# Fitting a Helical Minibinder to a MarR Regulator

A protein surface that mixes nonpolar side chains, charged groups and exposed backbone poses a chemical problem: a binder must cover the greasy parts while compensating the polar groups for the water they lose. Here that surface belongs to a DNA-binding MarR family transcriptional regulator from Burkholderiales. All structures and binding outcomes below are computed, not measured.

Target sequence: MLPKKPADFDPDDESPESAPLDQQVLLDLVGYNCRRAYITIMPLFEKRMAKFELRPVDFTVLSLLKANPSINQKRLSKAINVSPPNLATLLDRLEQRGLVMRQRNPQDRRSQVLVLTAAGMRMCVKAEKTASELELKATEALSESERAQLIALLQKIFMPDGRTPTP

Starting 68-residue binder: MDDDEPDEDFEEFARAYQEYGLPVFRQGLPEIADRLLKNMAEYLKDASPSKKRIAARIFAEYARRAKR

A model of the two together, with the target as the first chain:
């Protein structure tokens, strides 16, 4: 285990006001570091995504619909961990905006098939590009290989068997 | 619709939308596939002639692929 970093600590300065806070126990916790990274990244994401008038869950829905043509509402509700009534309200708003279309599944009348409109696809492509560019900027202190490794390591924590988790 | 976008960006979008519709057609959901085509046509209603030509070319290419 490496010793603590000397660059942020001055052992000759005993003034409480000038000493950096000792948070080494917290900095050794993966969960704490993930939260600190999230708090750093998310405001930039929200600022850039405001022009699309999409909440993070709206963006997730559009992205999943783009990647999974004709996904049904039941699968989508499970994938994003949103109750069926709340998903129905969300989908109503997206449909009112002309981004999503719903139709009864002729093979299963209990479910609806969900597809993006052309406008929904266009917005989704723009929003995904914005999200990717923003993430690269927000994590620019990492090399490309470090960023890929970080993503892979984080996924081991919540996808240990390779299955896509519920968001 | 942003009709001022470069033709290259529009072509990328048009290809993505056609790829999006192919699984719907192949899954035996022709009413939904027809709605996707009609929705694209309405989206293109006021598009420039160059963008309409790009979309038509991509659709024709796609129709050939769907027959394989």
């Amino acid at each position: 285990m490496l010793p603590k970093k000397p660059a942020d600590f001055d052992p000759d300065d005993e003034s409480p006001e000038s000493a950096p806070l000792d948070q080494q126990v917290l900095l050794d916790l993966v969960g704490y570091n993930c939260r600190r990274a999230y708090i750093t990244i998310m405001p930039l994401f929200e600022k850039r995504m405001a022009k699309f008038e999409l909440r993070p869950v709206d963006f997730t829905v559009l992205s999943l619909l783009k990647a999974n043509p004709s996904i049904n509402q039941k699968r989508l509700s499970k994938a994003i961990n949103v109750s069926p009534p709340n998903l129905a309200t969300l989908l109503d708003r997206l449909e009112q905006r002309g981004l999503v279309m719903r139709q009864r599944n002729p093979q299963d009348r209990r479910s609806q098939v969900l597809v993006l409109t052309a406008a929904g696809m266009r917005m989704c492509v723009k929003a995904e590009k914005t999200a990717s560019e923003l993430e690269l900027k927000a994590t620019e202190a990492l090399s490309e290989s470090e960023r890929a490794q970080l993503i892979a390591l984080l996924q081991k924590i919540f996808m240990p068997d390779g299955r896509t988790p519920t968001p | 619709m942003d009709d001022d976008e470069p033709d290259e960006d529009f072509e990328e979008f048009a290809r993505a939308y056609q790829e999006y519709g192919l699984p719907v057609f192949r899954q035996g959901l022709p009413e939904i596939a027809d709605r996707l085509l009609k929705n694209m046509a309405e989206y293109l209603k006021d598009a420039s002639p160059s963008k309409k030509r790009i979309a038509a070319r991509i659709f024709a290419e796609y129709a050939r692929r769907a027959k394989r």

Each design modifies the current lead, the best binder so far. Changed residues always belong to the binder, and the partners they touch belong to the target.

## Asp9Trp and Asn39Val

Asp9, in the first helix, has no stable partner. Asn39, in the second, rests against target Met101 and Thr117 and hydrogen-bonds to the Ala118 backbone. If the binder acquires Asp9Trp and Asn39Val, the complex is predicted to be far less stable.

No reliable binding arrangement emerges. Valine cannot supply asparagine's side-chain hydrogen bond, but the bulky tryptophan may also be responsible.

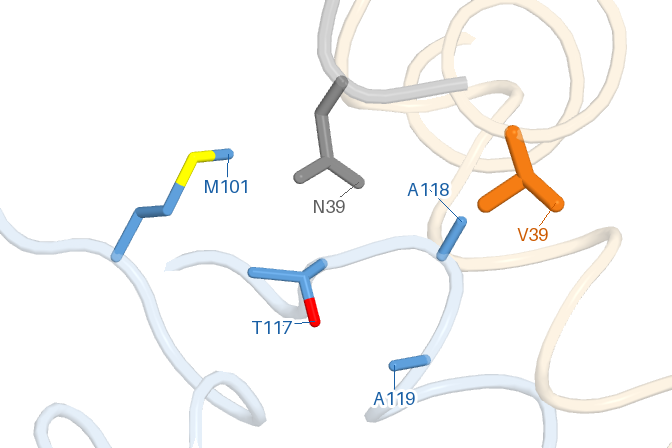
Asn39Val overlaid on the earlier pose, with the old side chain gray, the new one orange, and target Met101, Thr117, Ala118 and Ala119 blue. These views use one predicted model apiece and draw its polar contacts as dashes; the text follows the consensus of the predictions, so the two can differ.

## Lys38Ala

Lys38 sits in the second helix without consistently touching the target. The predicted effect of Lys38Ala is reduced engagement relative to the current lead.

Alanine also finds no partner, while binder Glu12 meets target Val125 and binder Lys51 approaches target Arg122. Repulsion between those positive charges may contribute.

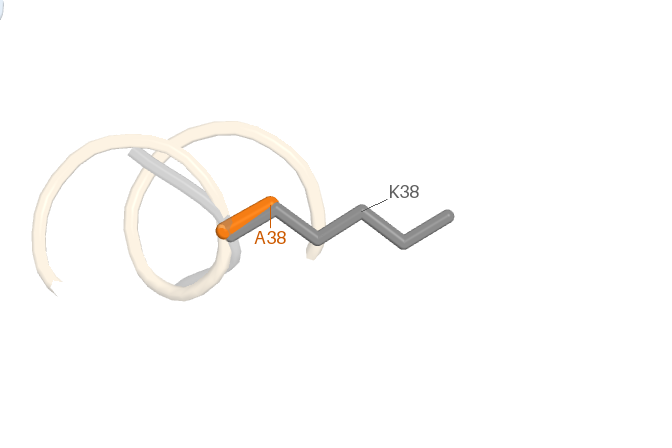
Lys38Ala, with no target residue near enough to draw.

## Met40Phe

Met40, in the second helix, only grazes target Ala118. When it becomes phenylalanine, the predicted outcome for binding is an improvement.

The ring settles against Ala118, probably covering its methyl group better than flexible methionine does. Met40Phe is carried forward.

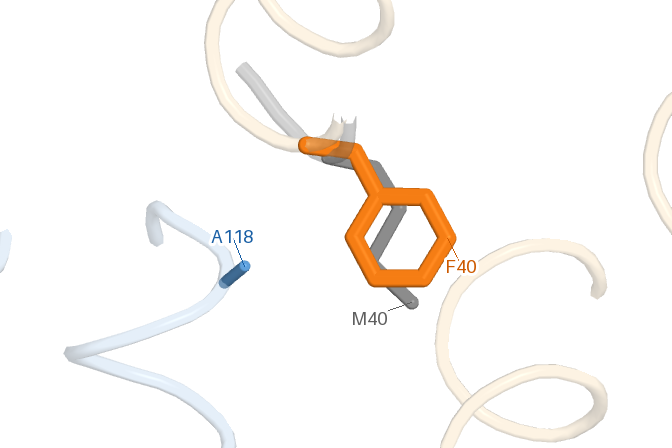
Met40Phe beside target Ala118.

## Tyr17Phe and Arg35Lys

First-helix Tyr17 lies against target Thr117, Ala118 and Met121 and hydrogen-bonds to the backbone of Leu116 and Ala118. Second-helix Arg35 touches Met101 and bonds to the Arg102 backbone. Together, Tyr17Phe and Arg35Lys give a predicted affinity that is severely compromised.

Phenylalanine keeps the packing without the hydrogen bonds. Lysine switches to target Gln103, which loses its bond to binder Glu31. Lost backbone recognition plausibly matters at both positions.

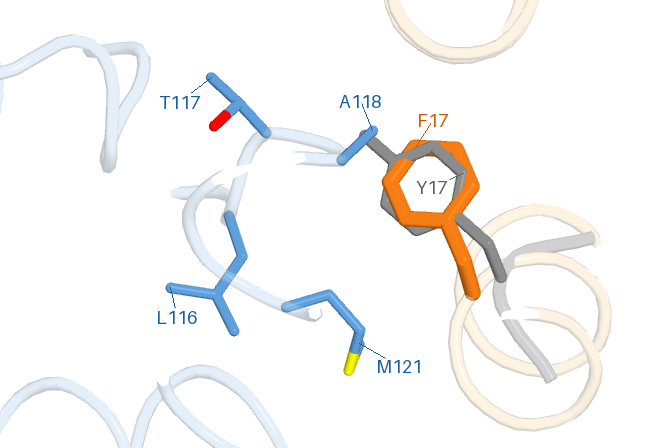
Tyr17Phe among target Leu116, Thr117, Ala118 and Met121.

## Phe13Tyr and Glu31Val

Phe13, in the first helix, nestles against target Ala118, Met121 and Arg122, while Glu31, in the second, hydrogen-bonds to Gln103. With Phe13Tyr and Glu31Val, the modelled interaction loses a great deal of strength against the current lead.

The binder cannot be placed with confidence. An added hydroxyl may fit poorly at position 13, and valine is both nonpolar and a weak helix former, but these effects cannot be separated.

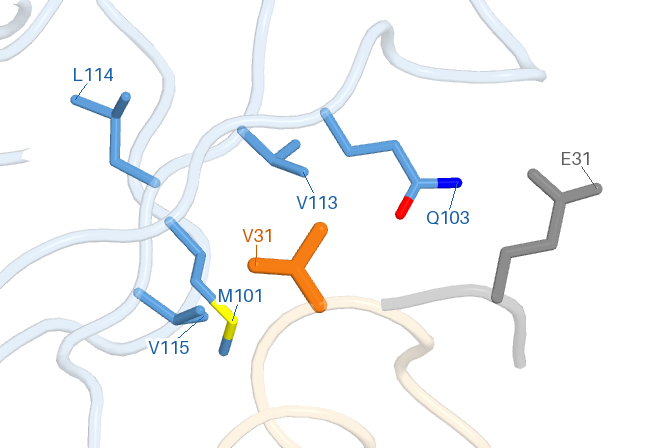
Glu31Val overlaid on the earlier pose, near target Met101, Gln103, Val113, Leu114 and Val115.

## Tyr17Phe

This change removes only the hydroxyl through which Tyr17 bonds to the target backbone at Leu116 and Ala118. With Tyr17Phe alone, the complex is expected to be less stable.

The ring keeps its neighbours, although binder Phe40 loses its packing against target Ala118. The hydroxyl therefore appears useful, perhaps because it satisfies backbone groups that the ring shields from water.

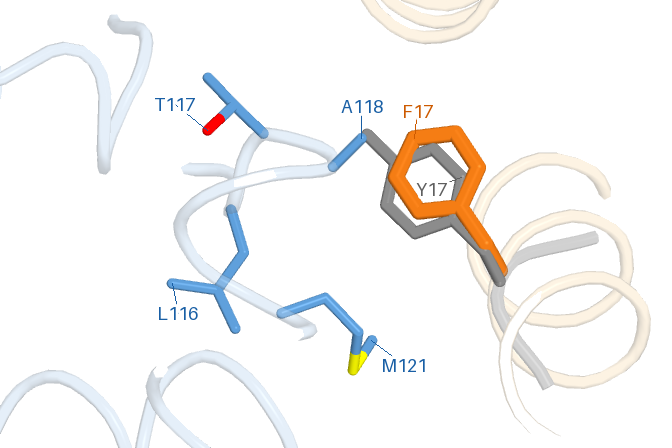
Tyr17Phe beside target Leu116, Thr117, Ala118 and Met121.

## Phe13Gln and Arg35Tyr

Phe13Gln replaces the ring lying against target Ala118, Met121 and Arg122, and Arg35Tyr replaces the side chain reaching Met101 and the Arg102 backbone. Their computed effect is sharply reduced target engagement.

No dependable pose results. Both substitutions tried at position 13 add polarity, which suggests a preference for a nonpolar ring, though each comes with another change.

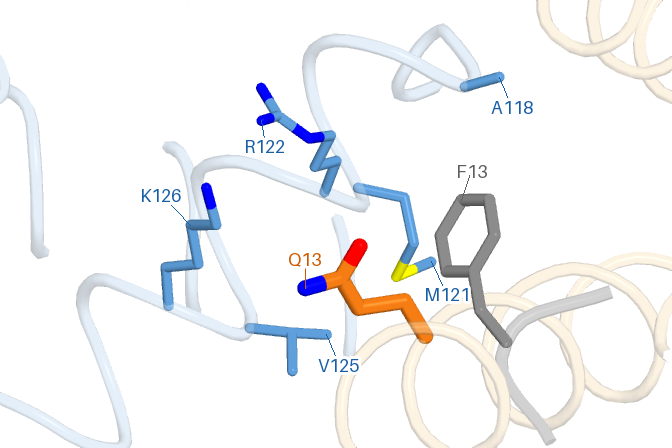
Phe13Gln near target Ala118, Met121, Arg122, Val125 and Lys126.

## Tyr43His

Tyr43, in the second helix, covers target Ala118 and Ala119. When it becomes histidine, the predicted outcome is a steep decline in binding.

Histidine retains those partners and hydrogen-bonds to Arg122, and binder Asp9 and Phe10 gain contacts. However, binder Asn39 and Phe40 lose packing against target Met101 and Ala118, respectively. This mixed picture does not explain so large a decline.

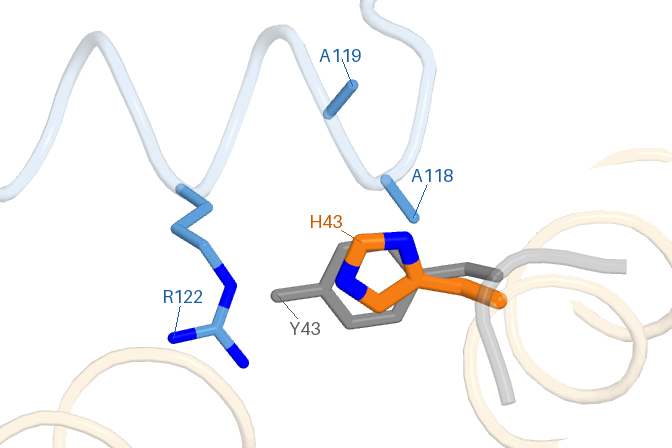
Tyr43His beside target Ala118, Ala119 and Arg122.

## Tyr17Phe and Asn39Asp

Tyr17 and Asn39 both touch target Thr117 and hydrogen-bond to the Ala118 backbone. Introduced together, Tyr17Phe and Asn39Asp compromise the predicted affinity.

Aspartate keeps those contacts but leaves Met101. Phenylalanine again lacks the backbone bonds, and binder Tyr20 loses packing against target Leu65. Since Tyr17Phe alone is unfavorable in this lead, it could account for the result.

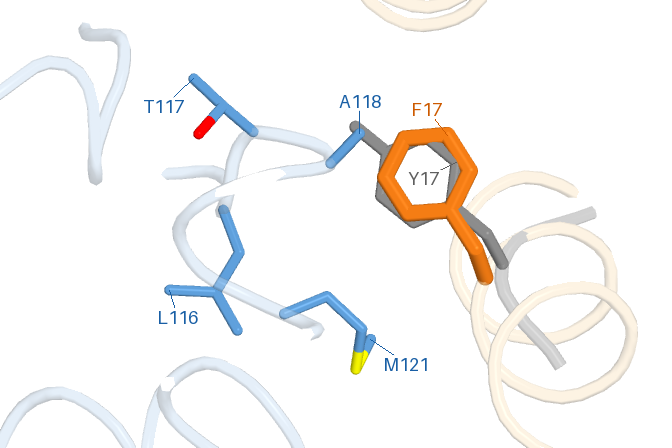
Tyr17Phe with target Leu116, Thr117, Ala118 and Met121.

## Gln27Leu and Glu31Thr

Gln27, at the end of the first helix, hydrogen-bonds to target Ser70, as Glu31 does to Gln103. With Gln27Leu and Glu31Thr, the computed interaction is far weaker than the current lead's.

The binding geometry is uncertain. Leucine cannot form the side-chain bond and threonine may be too short to, but neither change can be singled out.

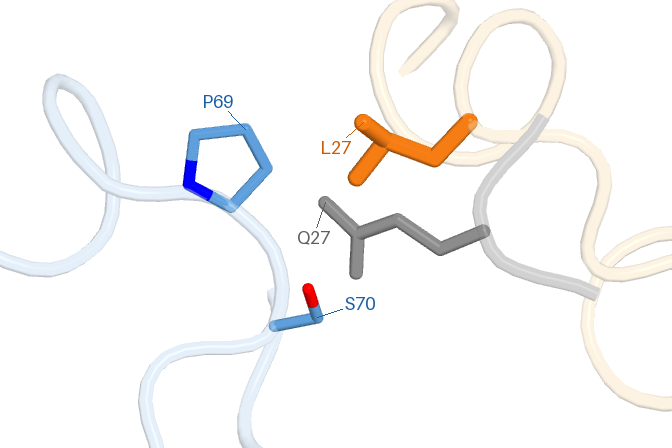
Gln27Leu overlaid on the earlier pose, beside target Pro69 and Ser70.

## Pro23Ala and Arg68Gln

Pro23, within the first helix, leans on target Pro69, while Arg68, at the binder's C-terminus, has no lasting contact. If the binder acquires Pro23Ala and Arg68Gln, the complex is predicted to be more stable.

Alanine only brushes Pro69, but binder Gln27 now bonds to that residue's backbone. Binder Asp2 and Glu5 gain polar contacts with target Arg122 and Lys126, while binder Glu31, Arg35 and Asn39 give up contacts. Removing proline may relax the helix, although its contribution is not isolated. Both changes are carried forward.

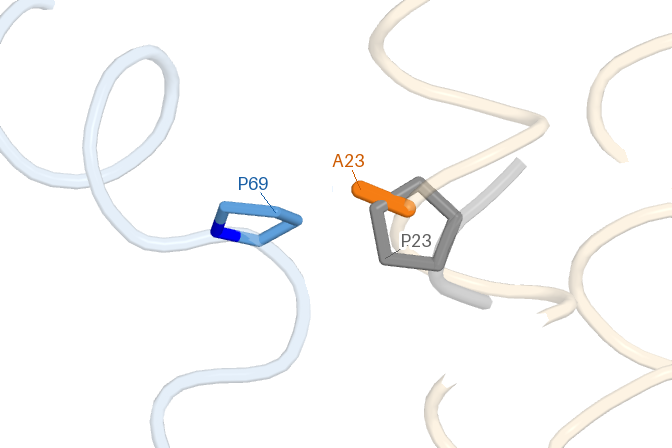
Pro23Ala beside target Pro69.

## Tyr17Phe and Tyr43Phe

Tyr17 bonds to the target backbone, and Tyr43 now lies against target Ala118, Ala119 and Arg122, hydrogen-bonding to the arginine. With both changed to phenylalanine, predicted engagement is comparable to the current lead's.

Both rings keep their packing and lose their hydrogen bonds. The contacts do not explain why Tyr17Phe is tolerated here, so its cost may depend on context. The lead stays unchanged.

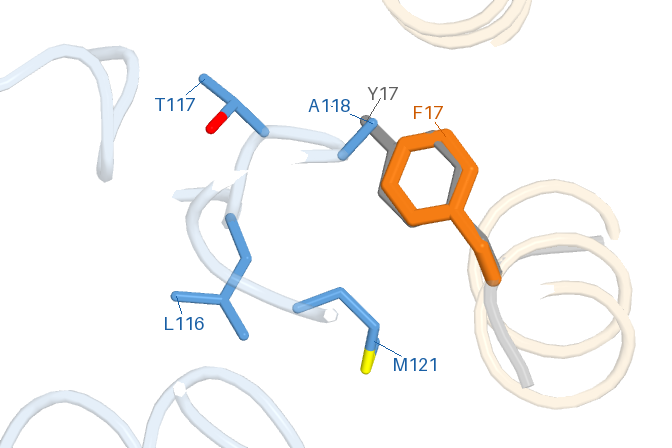
Tyr17Phe near target Leu116, Thr117, Ala118 and Met121.

## Leu37Lys and Tyr43His

Leu37, in the second helix, has no regular target partner, while Tyr43 meets Ala118, Ala119 and Arg122. When Leu37Lys and Tyr43His are made together, the predicted outcome is improved binding.

Histidine preserves tyrosine's contacts, and lysine makes no steady ones. Binder Phe10 and Glu5 gain packing against target Arg122 and Lys126, respectively, while binder Asp2 loses its bond. Tyr43His fares badly in the earlier lead, so the difference may lie in Lys37, the inherited Pro23Ala and Arg68Gln, or their combination. Both changes are carried forward.

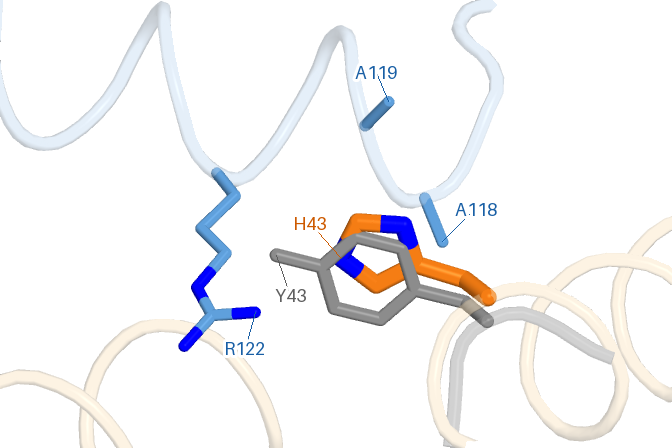
Tyr43His with target Ala118, Ala119 and Arg122.

## Tyr20Trp

First-helix Tyr20 sits among target Leu65, Lys66, Pro69, Val115, Leu116 and Met121, hydrogen-bonding to the backbone of Leu65 and Leu116. Tyr20Trp gives a predicted affinity that is greatly compromised.

Tryptophan bonds to the Leu65 and Lys66 backbone but loses Leu116 entirely, and binder Gln27 releases target Pro69. Despite new packing elsewhere, the larger ring seems unable to bridge the pocket as tyrosine does.

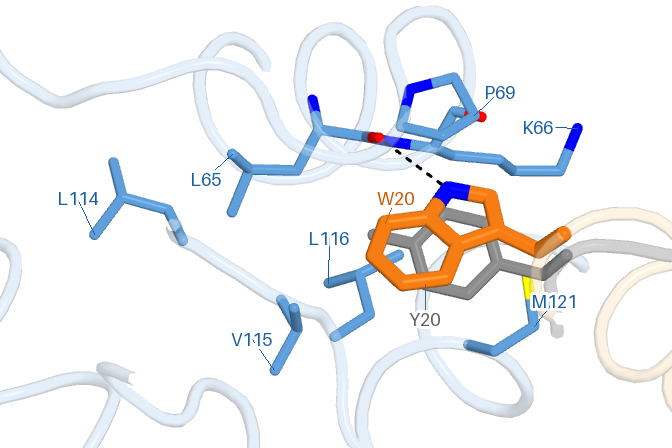
Tyr20Trp among target Leu65, Lys66, Pro69, Leu114, Val115, Leu116 and Met121.

## Tyr17Ile and His43Val

The rings of Tyr17 and His43 both touch target Ala118, bonding to the nearby backbone and to Arg122, respectively. With Tyr17Ile and His43Val, the modelled interaction loses strength against the current lead.

Isoleucine retains only Ala118 and Met121, and valine scarcely reaches Ala118. These branched side chains probably lack the reach and polar groups to replace the rings.

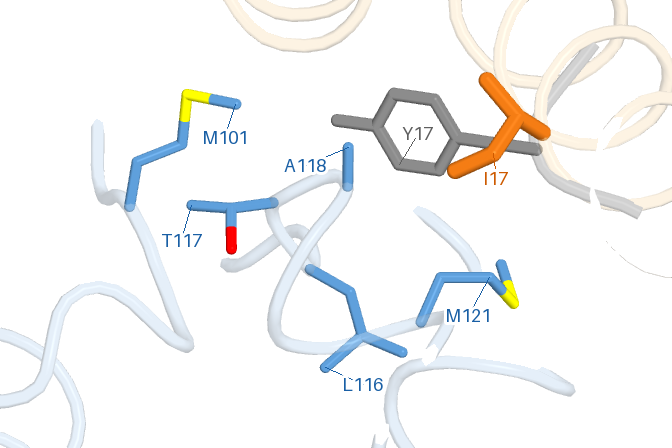
Tyr17Ile near target Met101, Leu116, Thr117, Ala118 and Met121.

## Tyr17Phe and Val24Ala

Tyr17 bonds to target Leu116 and Ala118, while Val24, further along the same helix, skims Pro69 and Ser70. With Tyr17Phe and Val24Ala, the complex is expected to be less stable.

The tyrosine's bonds disappear, alanine has no steady contact, and binder Gln27 loses its bonds to Pro69 and Ser70. Valine may help position Gln27, though the missing hydroxyl could also explain the decline.

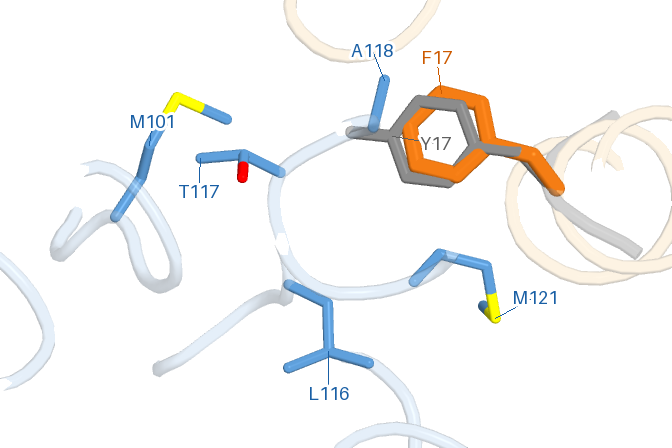
Tyr17Phe beside target Met101, Leu116, Thr117, Ala118 and Met121.

## Ile32Tyr

Ile32, in the second helix, rests on Gln103 in a target strand. The predicted effect of Ile32Tyr is reduced engagement.

Tyrosine keeps Gln103, adds Val113 and hydrogen-bonds to the Arg104 backbone. These gains do not explain the result: a better-connected residue need not make a better design.

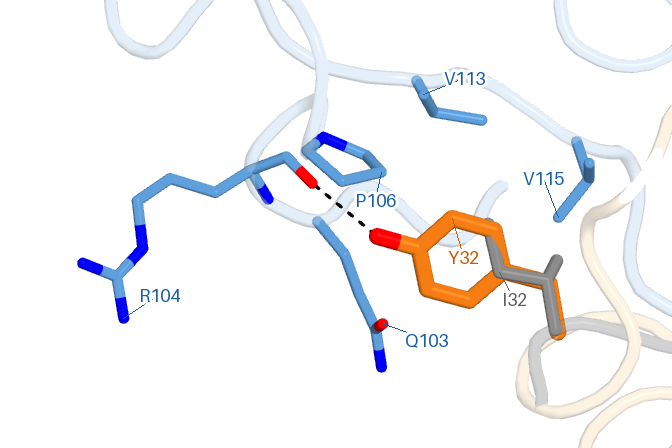
Ile32Tyr among target Gln103, Arg104, Pro106, Val113 and Val115.

## What this target wants from a binder

The best design overall combines Pro23Ala, Leu37Lys, Met40Phe, Tyr43His and Arg68Gln. Its predicted binding is far better than the starting binder's, and its interface is confidently modelled.

Final sequence: MDDDEPDEDFEEFARAYQEYGLAVFRQGLPEIADRLKKNFAEHLKDASPSKKRIAARIFAEYARRAKQ

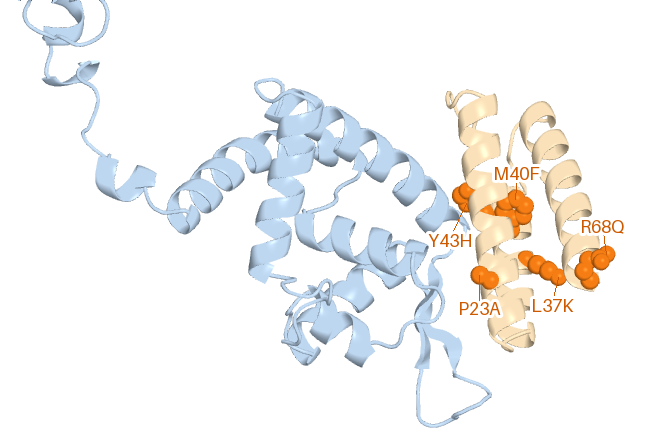
The whole final complex, with the target pale blue, the binder pale orange and side chains that differ from the start as orange spheres.

The predictions favor an aromatic face on the first helix, built around target Ala118 and Met121. Binder Tyr20 bridges the target backbone at Leu65 and Leu116, and binder Tyr17 combines packing with backbone bonds that are usually costly to remove. Position 13 appears to suit phenylalanine, though that evidence comes only from paired changes.

On the second helix, the predictions favor phenylalanine over methionine at 40, although its packing against Ala118 does not persist in the final model, and isoleucine over tyrosine at 32. A ring at 43 covers target Ala118, Ala119 and Arg122, with histidine favored only in some sequence contexts.

Polar contacts surround this core. Binder Gln27 hydrogen-bonds to target Pro69 and Ser70, binder Arg35 to target Gln103, and binder Asn39 to the backbone of target Ala118. The binder's acidic Glu5, Asp9 and Glu12 complement target Arg122, Lys126 and Lys129.

The predictions argue against enlarging positions 20 or 32, trading both rings at 17 and 43 for branched side chains, and assuming that a residue outside the interface, such as binder Lys38, is free to change.